The target is a histidine kinase from Actinomycetes, possibly a single domain of it. The site, approached here by a nanobody, spans several strands and neighboring loops, where charged side chains lie among small residues and accessible backbone.

Target sequence: MIDELRRLVHGMMPAALLERGLVAATEDLVDRVPIPTDLDVDAAADRLPPAVESTAYFVVAESLANAVKHARASALAVRLGRVDGLLRIEVRDDGVGGARIGGRGLRGMADRVDALGGQLSVDSPLDQGTRIVADVPCGS

Starting nanobody: QVQLVESGGALVQPGGSLRLSCAASGFTVSGFSPRWYRQAPGKEREWVAGMSGDGDRLSYEDSVKGRFTISRDDARNTVYLQMNSLKPEDTAVYYCNVFAGRDYWGQGTQVTVSS

The predicted pose of the binder on its target:
Amino acid sequence: MIDELRRLVHGMMPAALLERGLVAATEDLVDRVPIPTDLDVDAAADRLPPAVESTAYFVVAESLANAVKHARASALAVRLGRVDGLLRIEVRDDGVGGARIGGRGLRGMADRVDALGGQLSVDSPLDQGTRIVADVPCGS
Amino acid sequence: QVQLVESGGALVQPGGSLRLSCAASGFTVSGFSPRWYRQAPGKEREWVAGMSGDGDRLSYEDSVKGRFTISRDDARNTVYLQMNSLKPEDTAVYYCNVFAGRDYWGQGTQVTVSS
């Protein structure tokens, strides 16, 4: 599972993303996570520019993989919403915390989000879980 | 309907003990990571103790380590905080939290440590 998620993220975007869009691809991804995961998606988080959708998918997939592999989490949440012309991607776990933006996976997320003019933030106090939020400009 | 209800808060003298309870309904606490927080007047809510979903990892804020113990009774679907050697700085409203895809909070129970 973890290795499959990372290969998807680093290799190719899934057919579901290309054919059915971000919401459907995210639902498929969450269904394969072996930890209870709550998914809440704003109807407006669909039909976005391809670069925005691929970046959002990457952030979700990498964040979920980190939670499964490293956090020892018992529950996860994924939120996709649209706020003031931004797509907000939020992934949260209840694991061990201690994630840092300088970490390899998180730097890659930050770089991709920055390339689209967005911003990534990480709040990960020890023993209180990790919360990753990415805001990506998506237009009107 | 998911609900967490704290009880057991009281007025106690320094050096005393209390056991707080957090009864859960609408979901099974076992397999999730319960946490206790507290909020003193005029201060931000702060984390006190936590337990991993499998129960193998217990963690505590430094000022309560050795004095407080988090535990869980799966048969009663209840989380506990045993508080020993209580000090005036432990005075706060204590909150139970469980993240089960969403954050669930109780309404809190008041602990007051005073002569």
């Amino acid at each position: 599972m973890i290795d499959e998620l990372r290969r998807l993220v680093h290799g190719m975007m899934p057919a579901a993303l290309l054919e059915r869009g971000l919401v459907a691809a995210t639902e498929d991804l969450v269904d394969r996570v072996p930890i209870p995961t709550d998914l809440d998606v704003d109807a407006a988080a669909d039909r976005l520019p391809p670069a925005v959708e691929s970046t959002a998918y990457f952030v979700v997939a990498e964040s979920l993989a980190n939670a499964v592999k490293h956090a020892r989490a018992s529950a996860l949440a994924v939120r996709l919403g649209r706020v003031d012309g931004l797509l907000r991607i939020e992934v949260r776990d209840d694991g061990v915390g201690g994630a840092r933006i300088g970490g390899r996976g998180l730097r890659g997320m930050a770089d991709r989000v920055d390339a689209l003019g967005g911003q990534l933030s990480v709040d990960s106090p020890l023993d209180q879980g990790t919360r990753i939020v990415a805001d990506v400009p998506c237009g009107s | 309907q998911v609900q967490l209800v704290e009880s057991g808060g009281a007025l106690v003298q320094p050096g005393g003990s209390l056991r707080l309870s957090c009864a859960a309904s609408g979901f099974t606490v076992s397999g999730f990571s319960p946490r206790w927080y507290r909020q003193a007047p005029g201060k931000e809510r702060e984390w006190v103790a936590g337990m991993s979903g499998d129960g193998d990892r217990l963690s505590y804020e430094d000022s309560v380590k050795g004095r407080f113990t988090i535990s869980r009774d799966d048969a009663r679907n209840t989380v506990y905080l045993q508080m020993n050697s209580l000090k005036p700085e432990d005075t706060a409203v204590y909150y139970c939290n469980v993240f089960a895809g969403r954050d669930y909070w109780g309404q809190g129970t008041q602990v007051t440590v005073s002569s």

The target's strands contribute D38, L76, A77, R79, R92 and D93, and its loops add R72, S74, A75, D94 to V96 and D127 to G129. Each candidate makes two swaps in the template, the best nanobody so far. Nothing here is assayed: the structures are predicted, and a computed interface score decides each outcome.

## Candidate 1

G53L + G101F scores far below the starting template. Both glycines lie at the fringe of contact, G53 in CDR2 near the target's S74 and G101 in CDR3 near its D38, A75 to A77 and R79. The variant cannot be placed reliably on the target. Bulky side chains may crowd the site or prevent a backbone turn that glycine allows.

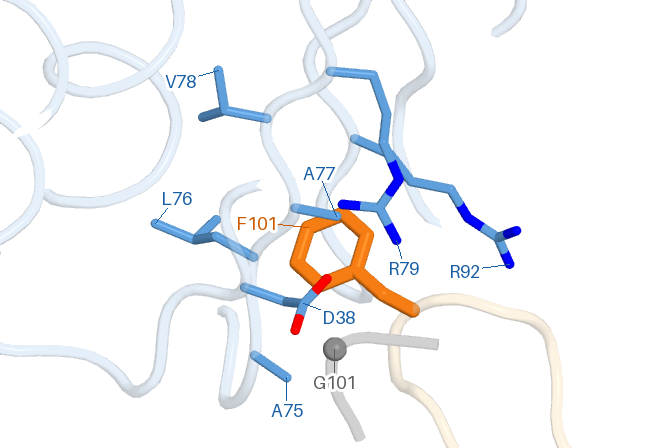
G101F laid onto the template's pose, with the old residue gray, the new one orange and target residues, including D38, A77 and R79, blue. The close-ups each come from a single predicted structure, whose polar contacts are dashed; the discussion ignores those that don't recur across predictions.

## Candidate 2

R35T + D103N is computed to be strongly unfavorable. The binder's R35, in CDR1, hydrogen-bonds to the backbone of target D94 and D127 and rests against Q128, while D103 in CDR3 forms a salt bridge with target R92. No dependable complex emerges for the variant, but threonine is probably too short to reach that backbone, and asparagine lacks the bridge's charge.

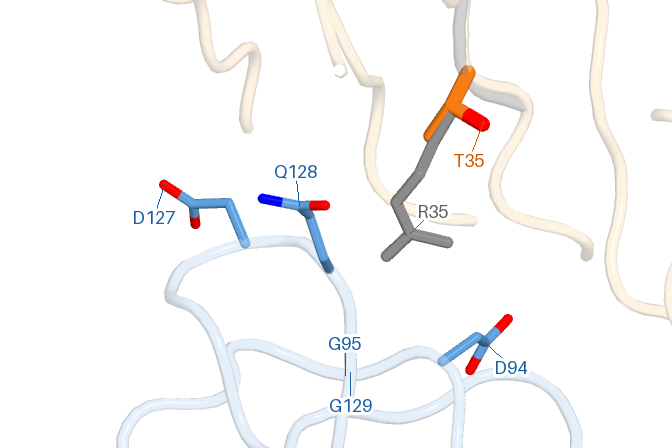
R35T overlaid on the template's pose near target D94, D127 and Q128.

## Candidate 3

R57E + F99D is far inferior by the score. R57 in CDR2 lies against target V96 and pairs with D127, despite the nearby positive charge of target R72. F99 in CDR3 covers target A75 to A77 and R92 to D94. The new pose is uncertain, though both swaps would bring negative charge toward target aspartates.

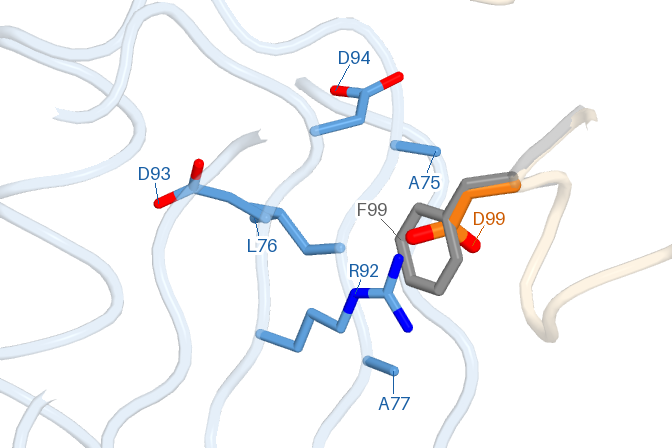
F99D set on the template's pose, with target A75 to A77 and R92 to D94.

## Candidate 4

R57L + F99W scores far below the template. Leucine cannot keep the salt bridge to target D127, and tryptophan, though aromatic, may be too large for the patch around target A75 and R92. With no trustworthy pose, neither explanation can be checked.

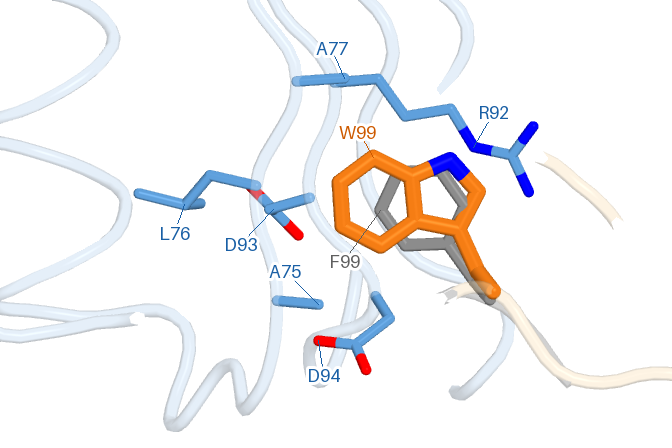
F99W superimposed on the template's pose beside target A75, L76 and R92.

## Candidate 5

The pair R35Y + G101H is computed to be highly unfavorable. The prediction leaves the nanobody's position unresolved. Tyrosine probably cannot reproduce arginine's hydrogen bonds to the backbone of target D94 and D127, and histidine adds a ring where glycine skims the target's strands.

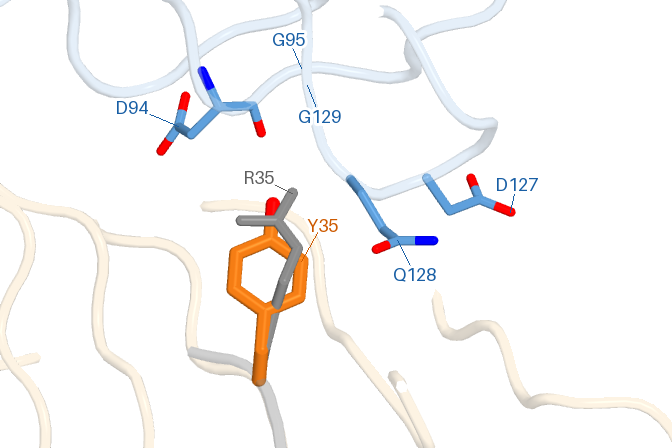
R35Y placed on the template's pose among target D94, G95 and D127.

## Candidate 6

By the score, R57H + S59L is greatly inferior. Both original CDR2 residues meet target D127, arginine through a salt bridge and serine through close packing. The variant's contacts are uncertain, but a mostly neutral histidine and a hydrocarbon leucine are plausibly poor neighbors for that carboxylate.

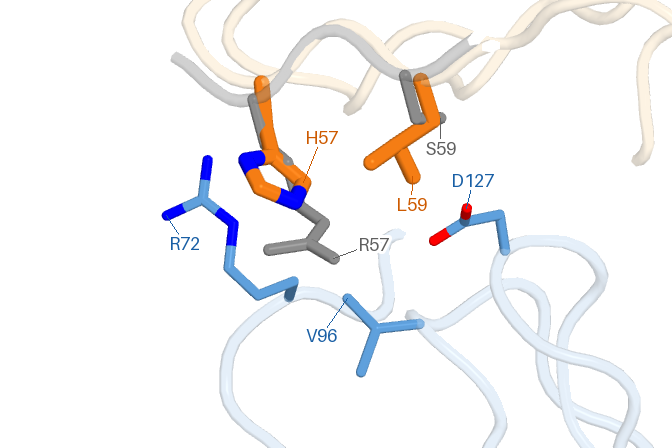
R57H + S59L with target R72, V96 and D127.

## Candidate 7

A100L + R102H scores above the template. In CDR3, R102 forms a salt bridge with target D38 but sits close to the like-charged R79. Histidine instead hydrogen-bonds to both, which may relieve repulsion while preserving a polar link. Binder position 100 only grazes target A75, as either alanine or leucine.

Elsewhere, the binder's G31 loses its backbone hydrogen bond to target S74, and its S33 no longer packs against target D94. The contacts suggest histidine as the source of the gain, but neither swap is tested alone. Both pass into the new template.

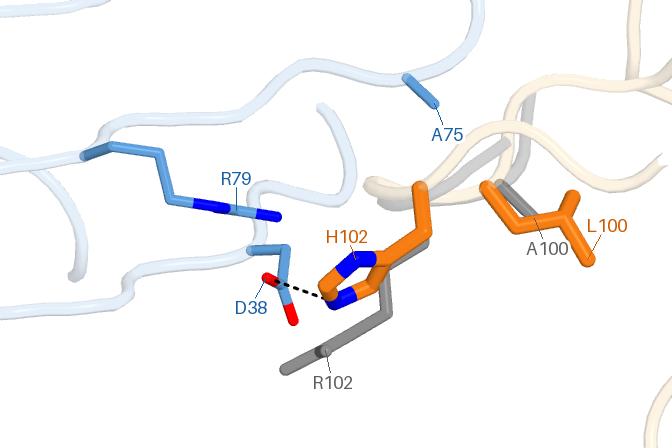
A100L + R102H with target D38, A75 and R79.

## Candidate 8

Against the new template, S33K + F99I is computed to be strongly unfavorable. S33 in CDR1 now only brushes target S74 and D94, while the binder's F99 still lies across target A75, L76 and R92 to D94. The variant has no convincing placement. Lysine may need more room than serine, and branched isoleucine may miss the contacts of a flat ring.

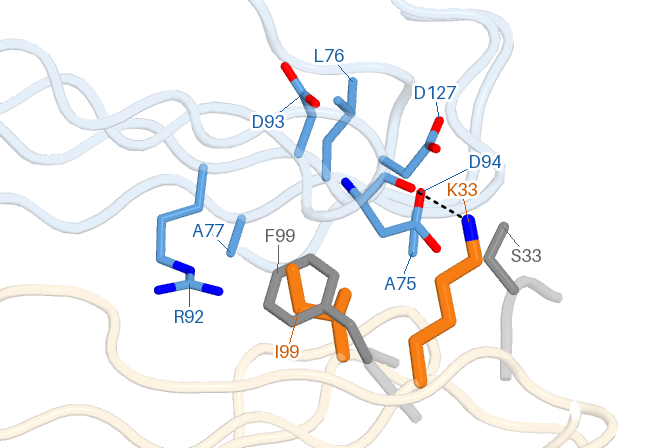
S33K + F99I with target residues including A75, R92 and D94.

## Candidate 9

S33R + F99K scores far below the template. Added positive charge might seem suited to target D94, which both original residues approach, yet no reliable complex is predicted. Arginine may crowd the serine's place, while lysine gives up the ring and may be repelled by target R92.

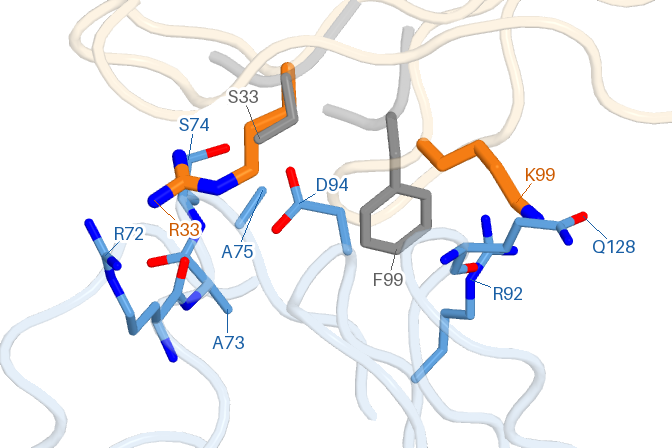
S33R + F99K laid over the template's pose near target S74, R92 and D94.

## Candidate 10

H102Q + D103L proves far inferior by the score. The template's H102 hydrogen-bonds to target D38 and R79, and its D103 pairs with target R92. Glutamine could in principle keep hydrogen bonds, whereas leucine cannot form a salt bridge. The leucine is thus the likelier cost, although the pose is too doubtful to confirm it.

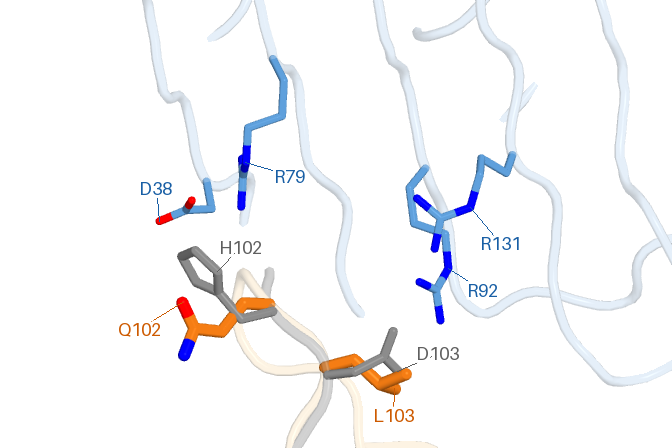
H102Q + D103L overlaid on the template's pose beside target D38, R79 and R92.

## Candidate 11

The combination F99K + L100Y is computed to be very unfavorable. Lysine again removes the ring spanning target A75 to R92, and tyrosine enlarges a residue that scarcely meets A75. The new arrangement is unresolved, but lost phenylalanine packing would fit the earlier swaps at binder position 99.

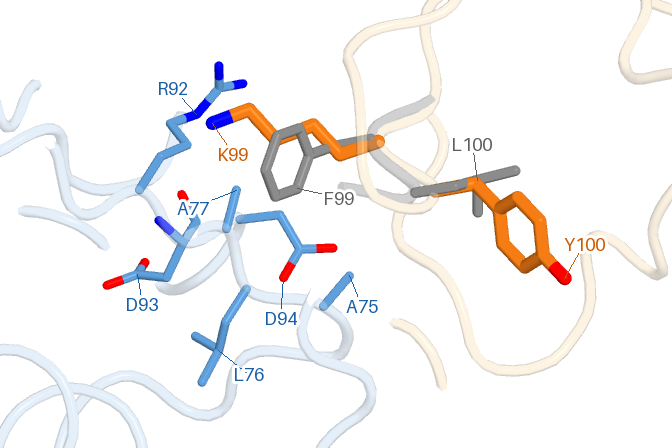
F99K + L100Y on the template's pose, with target A75, L76 and R92.

## Candidate 12

G101S + D103L scores far below the template. The backbone of the template's G101 hydrogen-bonds to target R79, and even a small side chain might disturb that geometry. Leucine also removes the charge facing target R92. The prediction settles on no clear complex, and the two effects cannot be separated.

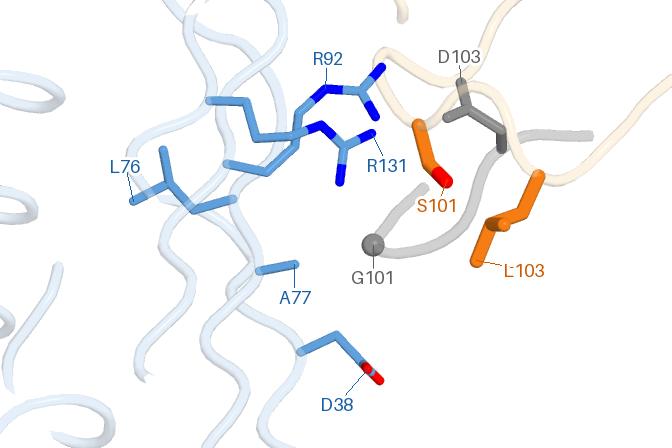
G101S + D103L superimposed on the template's pose near target D38, A77 and R92.

## Candidate 13

F32R + R35Q is inferior by the score. In CDR1, F32 rests against target S74 and A75, and arginine trades this packing for a hydrogen bond to the S74 backbone. The binder's R35 bonds to the backbone of target D94, G95 and D127, whereas glutamine just reaches D127. Losing that network probably outweighs both the new bond and the renewed packing of binder S33 against target D94.

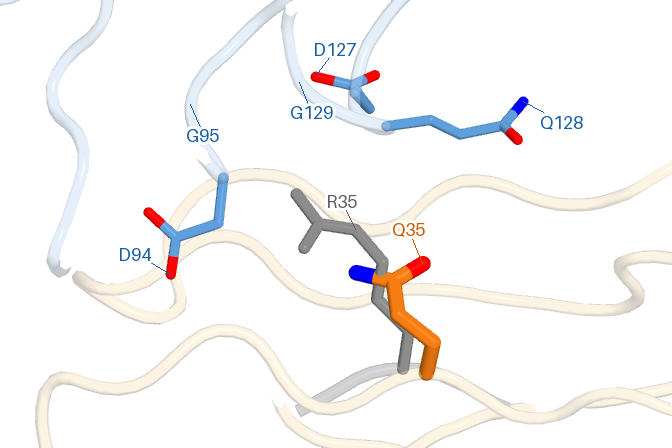
R35Q with target D94, G95, D127 and Q128.

## Candidate 14

F99Y + L100V is computed to be strongly unfavorable. Both swaps are conservative, yet the nanobody can no longer be positioned with confidence. Since its L100 makes only glancing contact with target A75, suspicion falls on the tyrosine hydroxyl, which may find neither room nor a partner where phenylalanine meets the target's strands.

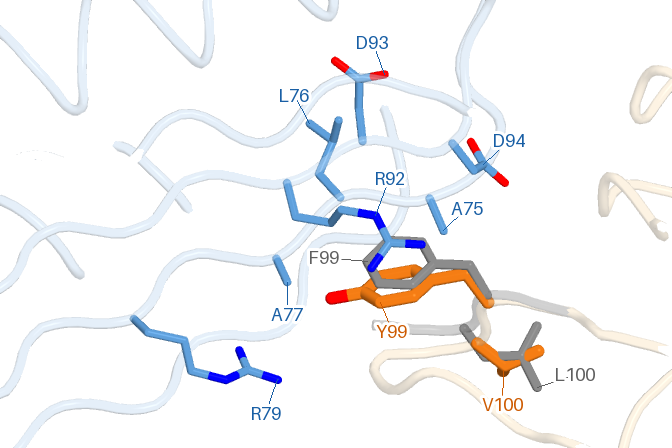
F99Y + L100V set on the template's pose beside target A75, A77 and R92.

## Candidate 15

F32Y + H102R scores about level with the template, which is kept. Tyrosine touches target S74 and A75 more lightly than phenylalanine does. The restored arginine regains its salt bridge with target D38 and its proximity to R79. This tempers the reading of candidate 7: either histidine's advantage is small, or tyrosine offsets its loss.

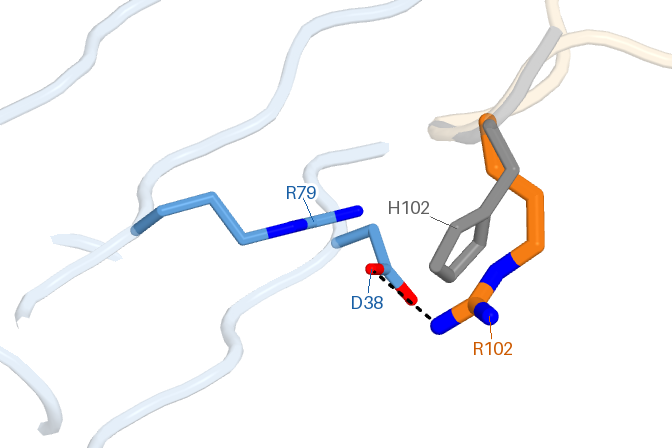
H102R with target D38 and R79.

## Candidate 16

F32T + S59T is superior by the score. The binder's T32 gives up the ring's packing against target S74 and A75, keeping only a light touch on S74, and its T59 lies against target D127 as serine did. These contacts do not explain the gain, and neither swap can be credited alone. Both are carried into the template.

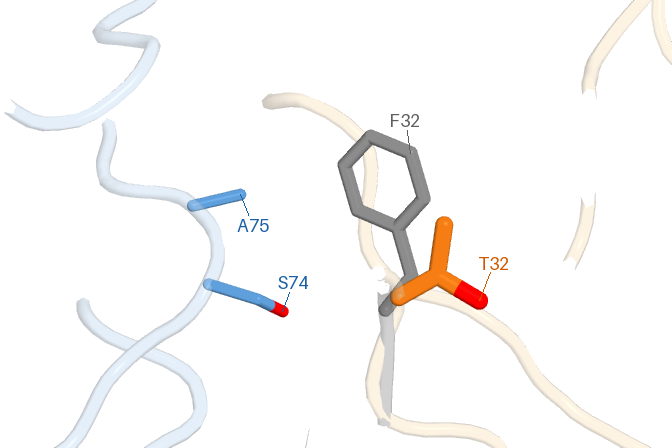
F32T with target S74 and A75.

## Candidate 17

R57I + D103E scores far below this template. Isoleucine might still meet target V96 but cannot pair with D127. Glutamate keeps the charge that suits target R92, although its extra length may misalign the bridge. Both readings are tentative, since the variant's pose is unreliable.

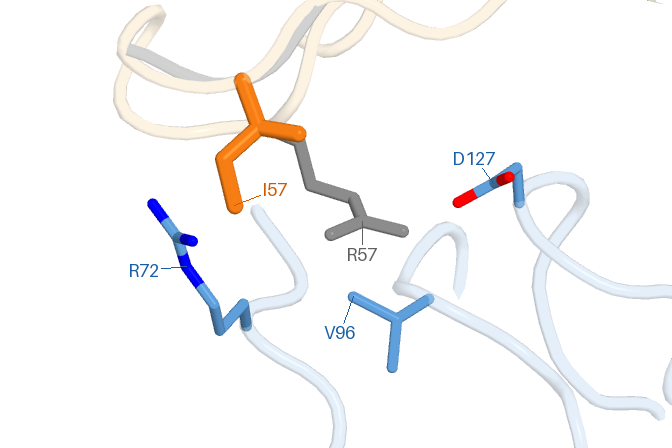
R57I laid onto the template's pose near target R72, V96 and D127.

## Candidate 18

S33I + T59S is computed to be highly unfavorable. The template's S33 now hydrogen-bonds to target S74 through both backbone and side chain, and isoleucine replaces its hydroxyl with bulk. No firm pose is obtained. Because earlier templates tolerate the binder's S59 against target D127, isoleucine is the more probable cause.

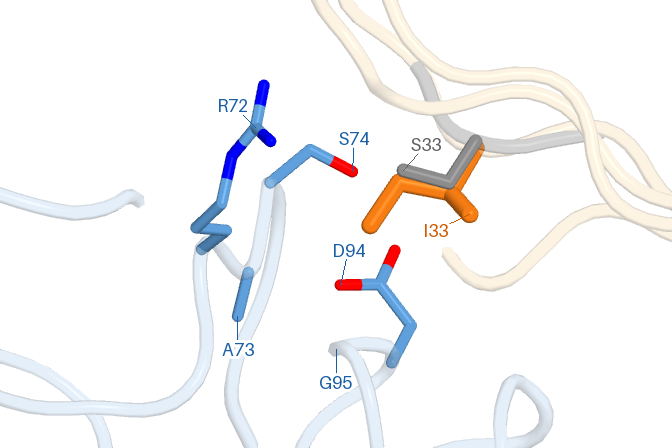
S33I overlaid on the template's pose beside target R72, S74 and D94.

## The resulting design

The best design is candidate 16, which carries F32T + S59T + A100L + R102H. It scores far above the starting nanobody, and its interface is predicted with confidence.

Final sequence: QVQLVESGGALVQPGGSLRLSCAASGFTVSGTSPRWYRQAPGKEREWVAGMSGDGDRLTYEDSVKGRFTISRDDARNTVYLQMNSLKPEDTAVYYCNVFLGHDYWGQGTQVTVSS

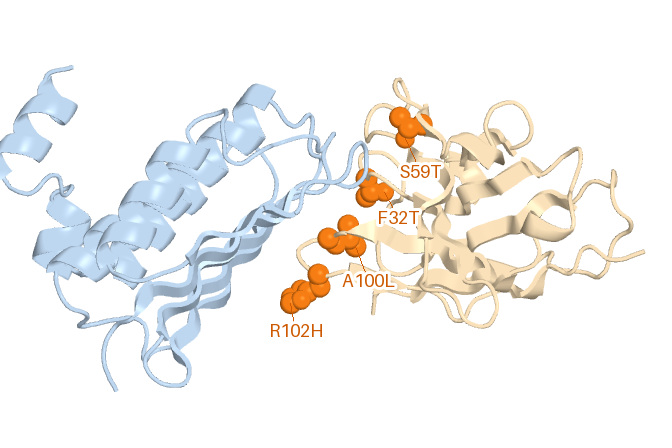
The final complex, with the target pale blue, the binder pale orange and the side chains that differ from the start as orange spheres.

## What the target asks of a binder

The predictions favor phenylalanine at binder position 99, lying across target A75 to A77, R92 and D94, with well-matched polar groups around it. The binder's R35 supplies long-reaching hydrogen-bond donors to the backbone of target D94, G95 and D127, and its small S33 bonds to target S74. Salt bridges join binder D103 to target R92, binder R57 to target D127, and binder D54 to target R72. The binder's framework W47 rests against target D127 and Q128, though neither it nor D54 is varied.

At the edges, the favored binder keeps G101 and has H102, both bonded to target R79, although arginine at 102 also appears tolerable. Threonines at 32 and 59 and leucine at 100 belong to favorable pairs, with their individual shares unknown.

The predictions argue against replacing the binder's F99, even with another aromatic, against altering R35, R57 or D103, and against adding bulk at S33, G53 or G101. Each caution rests on paired swaps, and the evidence is most consistent for keeping the phenylalanine and those three charged anchors.